The target was the bacterial ribosome-associated translation inhibitor RaiA.

Target sequence: MMTHAITGKNIDLGPTFHQYIETELIKLKEKYHLKDIDAHVIFEKAPHHKFHMHIIFPINKTHILKAHSEHSEAYQSAHDAFTQMGRNIQRYKRRLHDHHKHHDNHKFPRKDQTLSA

Starting nanobody, numbered sequentially along the chain: EVQLLESGGGLVQPGGSLRLSCAASGRSSSSASLGWFRQAPGKGREFVATISPTGSWTYYGDSVKGRFTISRDNSKNTAYLQMNSLRAEDTAVYYCAARIVTPPGPGPPIPKYYWGQGTQVTVSS

A model of the two together, with the target as the first chain:
Amino acid sequence: MMTHAITGKNIDLGPTFHQYIETELIKLKEKYHLKDIDAHVIFEKAPHHKFHMHIIFPINKTHILKAHSEHSEAYQSAHDAFTQMGRNIQRYKRRLHDHHKHHDNHKFPRKDQTLSA
Amino acid sequence: EVQLLESGGGLVQPGGSLRLSCAASGRSSSSASLGWFRQAPGKGREFVATISPTGSWTYYGDSVKGRFTISRDNSKNTAYLQMNSLRAEDTAVYYCAARIVTPPGPGPPIPKYYWGQGTQVTVSS
């Protein structure tokens, strides 16, 4: 299930930009095998030809991941924010994995189990 | 590469209704926005409506706002255009369009369009 909100501040978002954001969210969902997306993306045109993007991404019921960016070009700002969110998701998932492998001394990699519906 | 299968055109009297369908298939078709453009004889192509890949956002041309409604069923990857209160000036060939905007890397994406063969809608008294 994909639910999300995309908000423009001081800018009207056109169809292409909306679709870019939706496509990036779909890519994150697929890459990290997330079942439900409930994200809030805020894109703002700020003074001095700056564009800010904020992504609020609840990874589960108790953890919210956030990313933000600033760039003079709108699509570069969006690209930077989604790149940061990808890194944040990856770091969160690696922390969960690292807690389980402390005593294994690298004998038993356990990465290939797929339990998808 | 996206393939589009269109249906639903025809002849109708003013004030009547028609529903167009456009089923998308092929690579990346689930990430495509779907919509319609129309072209009357001797005129340029006019934007009618589009719906985002998830269905969360819709956009309408000014000449059809309030009369046409676009929707999609993502289990079938199919868009629908409900056309109500039809007028003679709605007479045109309606082309389903799919738009993909997922190029790799930073910078403005370059939209890529895929087109159906078109279906005739004729509104005649």

All structures and effects on binding were predicted by a computer model, and none was measured.

## Step 1: Arg99Trp

Arg99Trp was expected to weaken binding. In the binder's CDR3, Arg99 had hydrogen-bonded to the target's Thr16 and, through a backbone bond, to Gln19. With tryptophan, the model could not place the binder reliably. The rigid indole probably fitted poorly where a flexible polar chain had lain, and the starting design remained the parent.

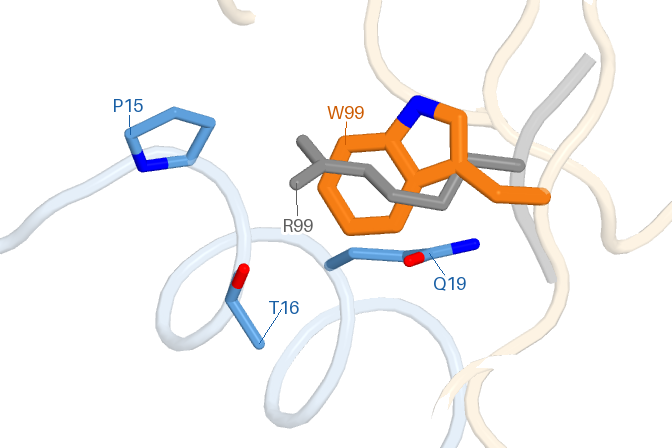
Arg99Trp beside the target's Pro15, Thr16 and Gln19, with the old side chain gray, the new one orange and target residues blue. Throughout, dashed lines are the polar contacts of just the one model drawn; the text counts only contacts that most of the models share.

## Step 2: Pro53Ile + Arg99Lys + Pro111Ile

Here Pro53Ile + Arg99Lys + Pro111Ile raised predicted binding and became the parent. In CDR2, Pro53 had rested against the target's Gln19, whereas Ile53 also reached Glu22 and Ile26 and made a backbone hydrogen bond to Glu22. Lys99 kept both of arginine's bonds, and Ile111 packed against the target's Thr16, which proline had only grazed.

The binder's Pro103 gained contact with Thr23 and Glu24, while its Ser31 lost a bond to Gln19. Broader nonpolar coverage of the target helix may have helped, but this step alone could not apportion credit.

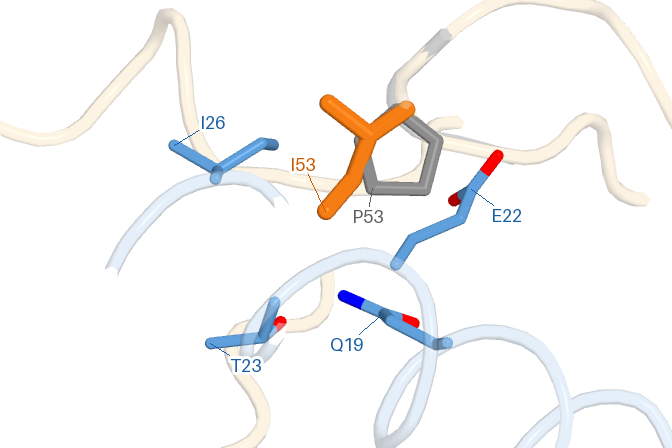
Pro53Ile beside the target's Gln19, Glu22, Thr23 and Ile26.

## Step 3: Lys99Arg

The reversion Lys99Arg made the binder a worse predicted partner, so lysine stayed. Arginine now bonded only to the target's Gln19, missing Thr16. The binder's Trp57 and Pro103 also lost packing against Ile6 and Thr23, respectively. Since both side chains were positively charged, lysine's advantage in this parent probably lay in its smaller tip.

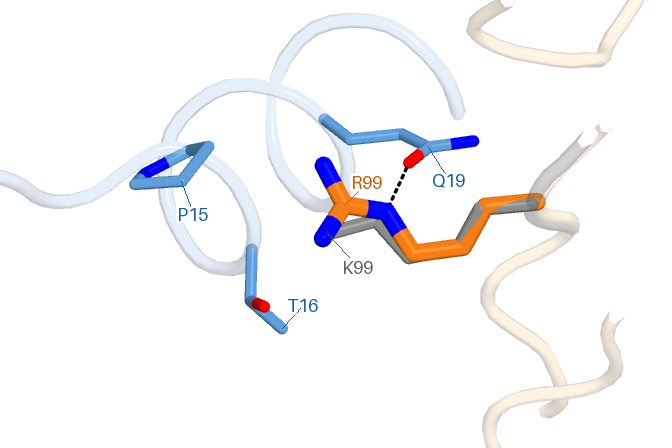
Lys99Arg beside the target's Pro15, Thr16 and Gln19.

## Step 4: Ile110Leu

Given Ile110Leu, the binder was predicted to bind about as before. Neither side chain at this CDR3 position made lasting contact with the target, which likely explained the indifference. The parent was unchanged.

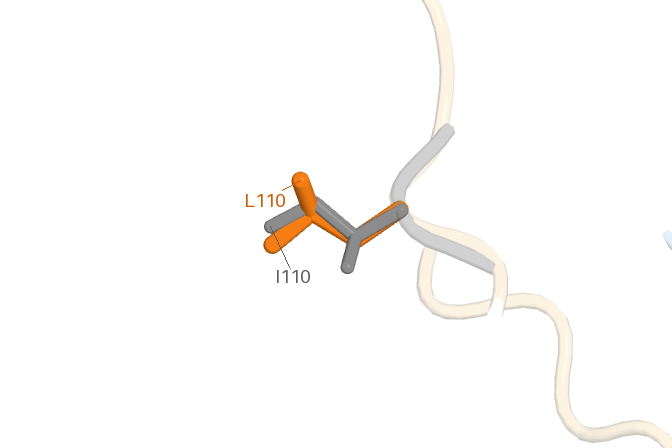
Ile110Leu, with no target residue close enough to draw.

## Step 5: Tyr59His

The Tyr59His variant was thought less able to bind and was set aside. In CDR2, Tyr59 had lain against the target's Gly14 and Pro15 and hydrogen-bonded to His18. Histidine only brushed Pro15, and the binder's Trp57 lost contact with Ile6. The smaller, more polar ring apparently covered this helix entrance too poorly.

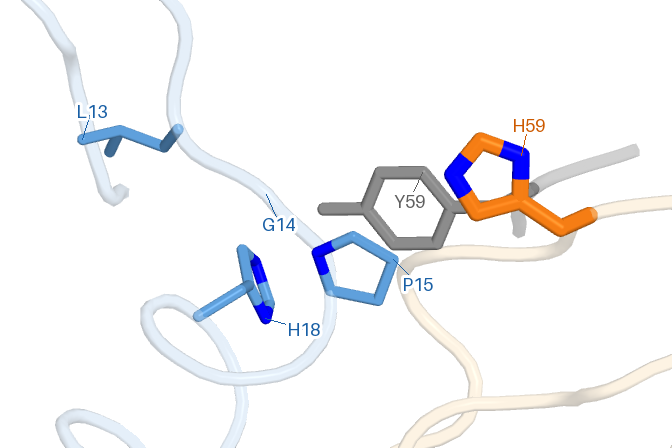
Tyr59His beside the target's Leu13, Gly14, Pro15 and His18.

## Step 6: Gly107Ala

Gly107Ala was expected to leave binding much as it was. The CDR3 glycine had skimmed the target's Tyr75, and alanine made no persistent contact. So marginal a touch seemed dispensable, and the parent stood.

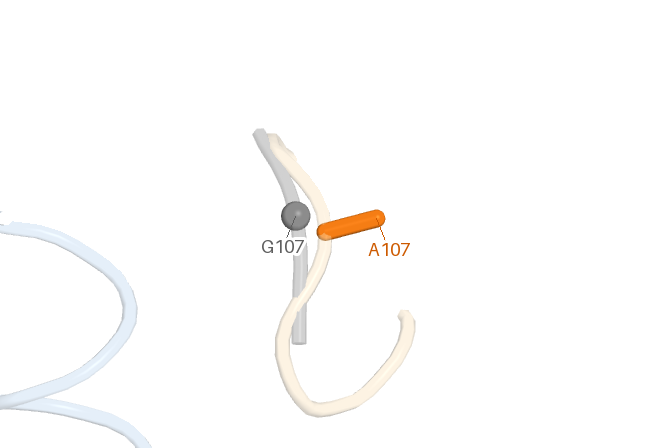
Gly107Ala, with no target residue near enough to show.

## Step 7: Ala32Leu + Tyr59Ile + Pro109Leu

Here Ala32Leu + Tyr59Ile + Pro109Leu lowered predicted binding sharply and was discarded. Ala32 in CDR1 had grazed the target's Gln19, Tyr59 had covered Gly14 and Pro15, and Pro109 in CDR3 had nestled against Tyr20 and Tyr75. No dependable complex emerged afterward. Losing either ring, or adding bulk near Gln19, could have been responsible.

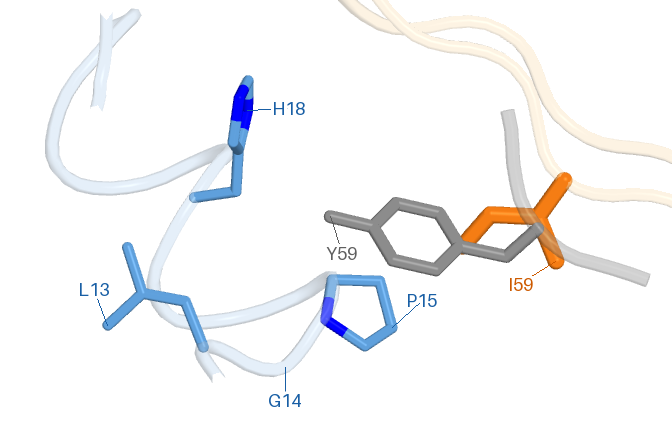
Tyr59Ile beside the target's Leu13, Gly14, Pro15 and His18.

## Step 8: Ser28Thr + Ile53Leu + Lys99His

Ser28Thr + Ile53Leu + Lys99His made the binder a far worse predicted partner and was dropped. Ser28 in CDR1 had no regular target contact, but Ile53 had packed along the target helix and Lys99 had bonded to its Thr16 and Gln19. Histidine may have lacked lysine's reach, although the complex was too uncertain to implicate any one swap.

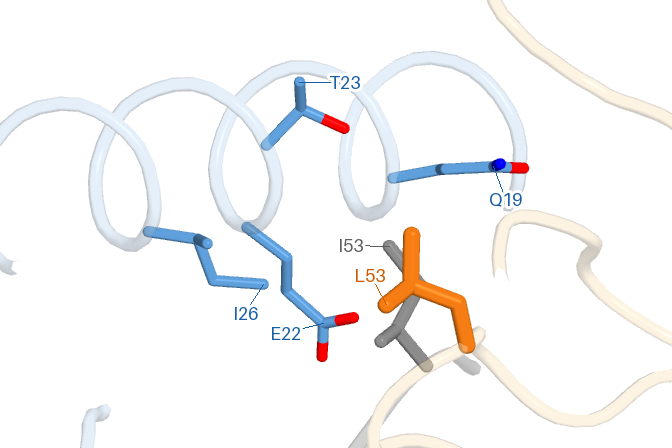
Ile53Leu beside the target's Gln19, Glu22, Thr23 and Ile26.

## Step 9: Ser52Gly

Given Ser52Gly, the binder was predicted to bind better, and this variant became the parent. Serine's hydrogen bond to the target's Glu22 disappeared, and glycine scarcely touched that residue.

Elsewhere in CDR2, Ser56 gained packing and a hydrogen bond with the target's strand residue His4. Trp57 gained Pro15 and left Ile6, while Ile53 lost Gln19. Glycine's small size and backbone freedom perhaps let the loop settle in a way worth more than the lost bond.

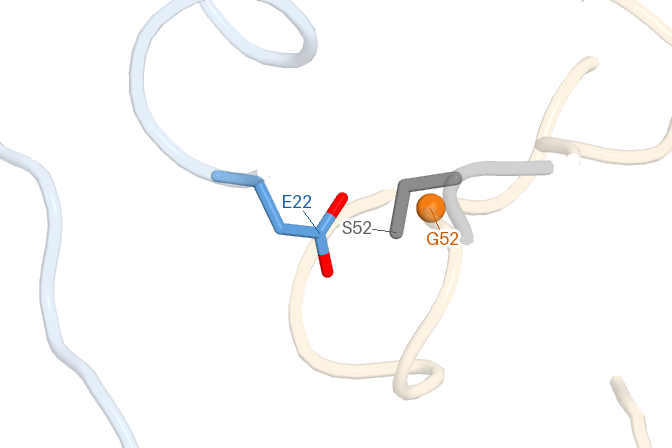
Ser52Gly beside the target's Glu22.

## Step 10: Pro104Arg

The Pro104Arg variant was thought better able to bind and was carried forward. Neither residue held on to the target, but two CDR3 neighbors gained backbone hydrogen bonds, Gly105 to the target's His79 and Pro106 to the backbone of Gln76. Removing proline's constraint may have let the loop reach this second helix. No contact pointed to a role for arginine's charge.

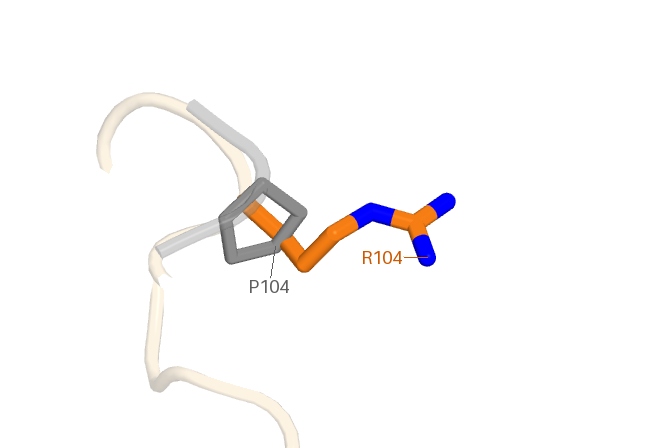
Pro104Arg, with no target residue close enough to draw.

## Step 11: Ile53Leu + Lys99Leu + Pro106Gly

Ile53Leu + Lys99Leu + Pro106Gly was expected to weaken binding, so the parent stayed. Leu53 preserved isoleucine's contacts and added the target's Gln19. Leu99 packed against Gln19 and kept the backbone bond, but lost the bond to Thr16. Gly106 retained the link to Gln76 without proline's packing against His79, and the binder's Gly105 lost its His79 bond too.

These losses plausibly outweighed new bonds from the binder's Ser31 to Gln19 and Ser56 to Glu22, though the swaps could not be separated.

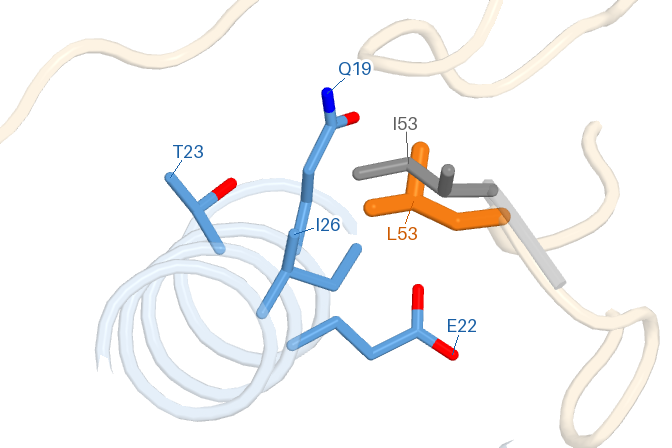
Ile53Leu beside the target's Gln19, Glu22, Thr23 and Ile26.

## Step 12: Trp57Pro

Here Trp57Pro lowered predicted binding and was not kept. The CDR2 tryptophan had spanned the target's Pro15, His18, Gln19 and Glu22, also hydrogen-bonding to Glu22. Proline reached only His18. Although the binder's Ile53 regained Gln19, both it and Thr54 lost backbone bonds to Glu22, and Ser56 lost its bond to His4. The indole seemed both to cover the helix and to support its own loop.

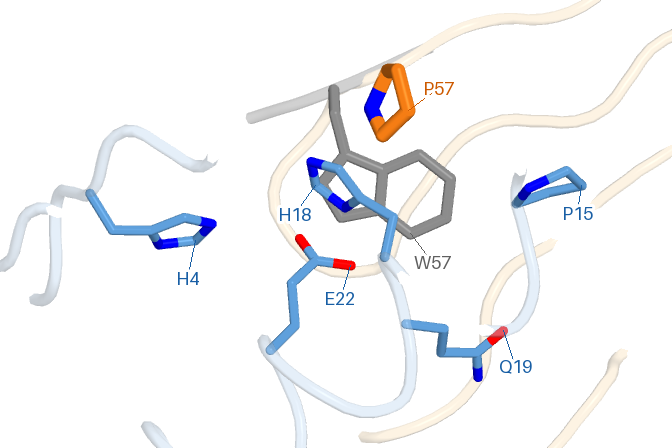
Trp57Pro beside the target's His4, Pro15, His18, Gln19 and Glu22.

## Step 13: Tyr59Phe

Tyr59Phe made the binder neither better nor worse in the prediction, and tyrosine was retained. Phenylalanine lost the hydrogen bonds to the target's His18 and Gly14 backbone but still packed against Gly14, Pro15 and His18. Read alongside the histidine variant, this suggested that the six-membered ring mattered more than the hydroxyl.

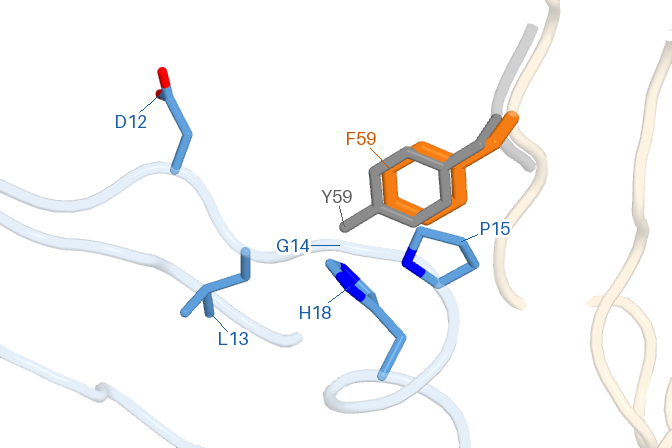
Tyr59Phe beside the target's Asp12, Leu13, Gly14, Pro15 and His18.

## Step 14: Ile53Tyr + Val101Gln + Pro106Tyr

Given Ile53Tyr + Val101Gln + Pro106Tyr, the binder was predicted to bind far worse, and the parent stood. Tyr53 kept isoleucine's contacts. In CDR3, Val101 had packed against the target's Gln19 and Tyr20, whereas glutamine traded the Tyr20 packing for hydrogen bonds with the backbone at Thr16 and Tyr20. Tyr106 lay against Gln76 and His79 but lost the backbone link to Gln76.

The binder's Thr54 exchanged its Glu22 backbone bond for packing, and Trp57 and Ile111 lost packing against Glu22 and Thr16, respectively. Three larger side chains may together have unseated both loops.

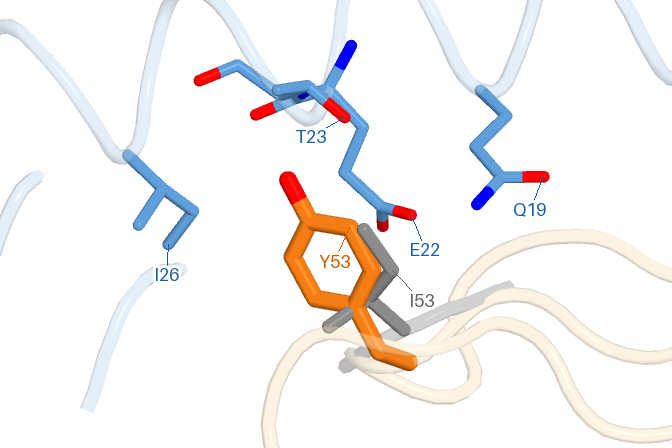
Ile53Tyr beside the target's Gln19, Glu22, Thr23 and Ile26.

## Step 15: Thr50Pro + Tyr59Trp + Pro108Arg

The Thr50Pro + Tyr59Trp + Pro108Arg variant was thought less able to bind and was set aside. Pro50 lost threonine's faint touch on the target's Pro15, and Arg108, like proline, only grazed Tyr75. Trp59 kept none of tyrosine's contacts, while the binder's Ile53 regained Gln19. The loss at position 59 was the likeliest cause, whether from indole's bulk or from Pro50 distorting CDR2.

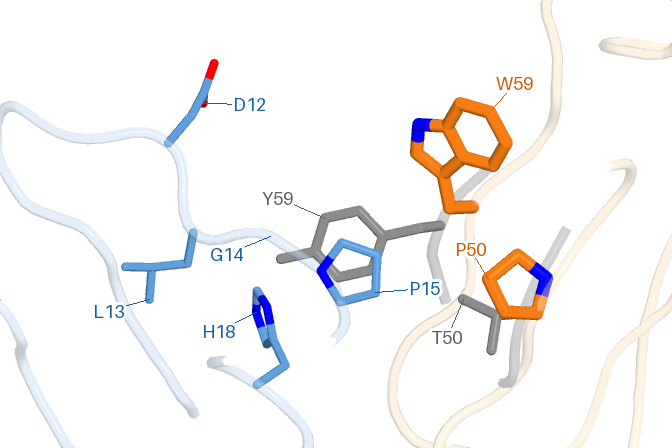
Tyr59Trp and Thr50Pro beside the target's Asp12, Leu13, Gly14, Pro15 and His18.

## Step 16: Pro108Ser

Pro108Ser was expected to leave binding essentially unchanged. Both residues merely brushed the target's Tyr75, so this CDR3 position seemed peripheral. The parent kept its proline.

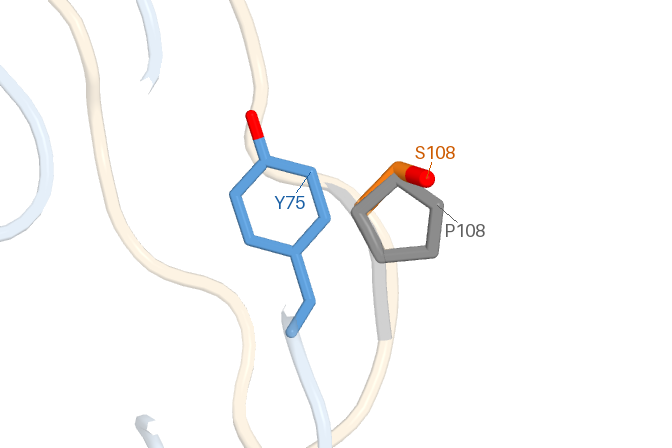
Pro108Ser beside the target's Tyr75.

## Step 17: Trp57Leu + Val101Leu + Pro106Gly

Here Trp57Leu + Val101Leu + Pro106Gly lowered predicted binding and was not adopted. Leu57 reached only the target's His18, and Gly106 again lost packing against His79, while Leu101 added Thr16 to valine's contacts. The binder's Ser56 lost its His4 bond, and Tyr59 let go of Gly14.

New packing by the binder's Ile53 and Lys99 against Gln19, and Thr54 against Met2, apparently did not compensate. The echo of step 12 suggested that losing tryptophan contributed.

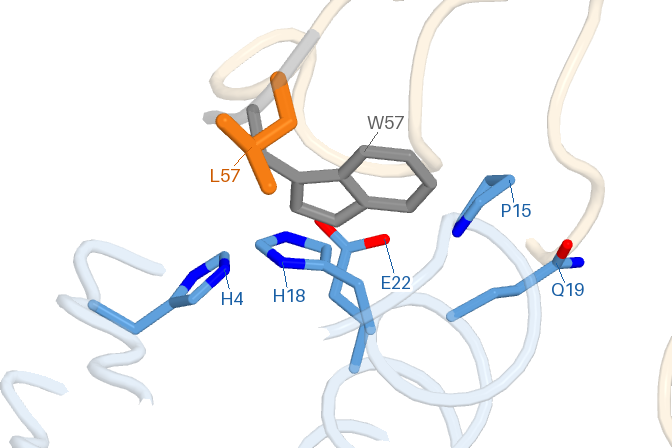
Trp57Leu beside the target's His4, Pro15, His18, Gln19 and Glu22.

## What the predictions favored

The best design was the parent from step 10, carrying Ser52Gly + Pro53Ile + Arg99Lys + Pro104Arg + Pro111Ile. It was predicted to bind far better than the start, with a confidently modelled interface.

Final sequence: EVQLLESGGGLVQPGGSLRLSCAASGRSSSSASLGWFRQAPGKGREFVATIGITGSWTYYGDSVKGRFTISRDNSKNTAYLQMNSLRAEDTAVYYCAAKIVTPRGPGPPIIKYYWGQGTQVTVSS

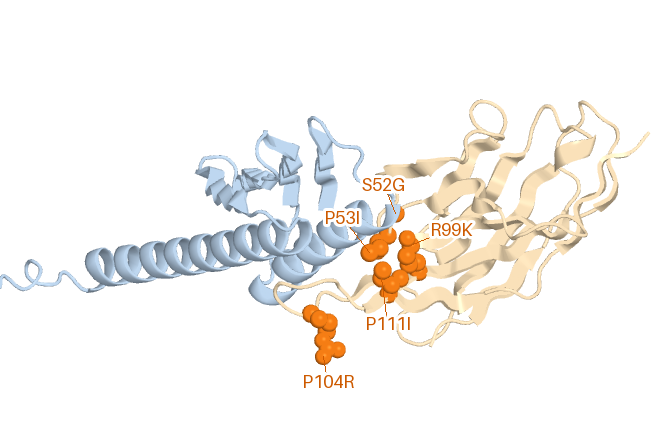
The final complex, with the target pale blue, the binder pale orange and side chains that differ from the start as orange spheres.

The predictions favored a binder that covered the target helix from Pro15 to Ile26. In CDR2, they favored tryptophan at 57 across that helix and tyrosine or phenylalanine at 59 over Gly14, Pro15 and His18. Glycine suited position 52, beside an Ile53 that packed against the target's Glu22 and Ile26. The binder's Thr54 and Ser56 supplied hydrogen bonds to Glu22 and His4, respectively, and its Ser33 bonded to Gln19.

In CDR3, lysine was preferred at 99, bonding to the target's Thr16 and Gln19. The binder's nonpolar Val101, Pro103, Pro109 and Ile111 together covered Thr16, Gln19, Tyr20, Thr23, Glu24 and Tyr75, though none was tested alone. Arginine in place of proline at 104 was favored, probably for letting the loop's backbone bond to the target's Gln76 and His79.

Binder positions 107, 108 and 110 tolerated the modest single swaps tried. The predictions argued against tryptophan or a return to arginine at 99, histidine at 59, proline at 57, and combinations that gave up Trp57, Pro106 or the six-membered ring at 59.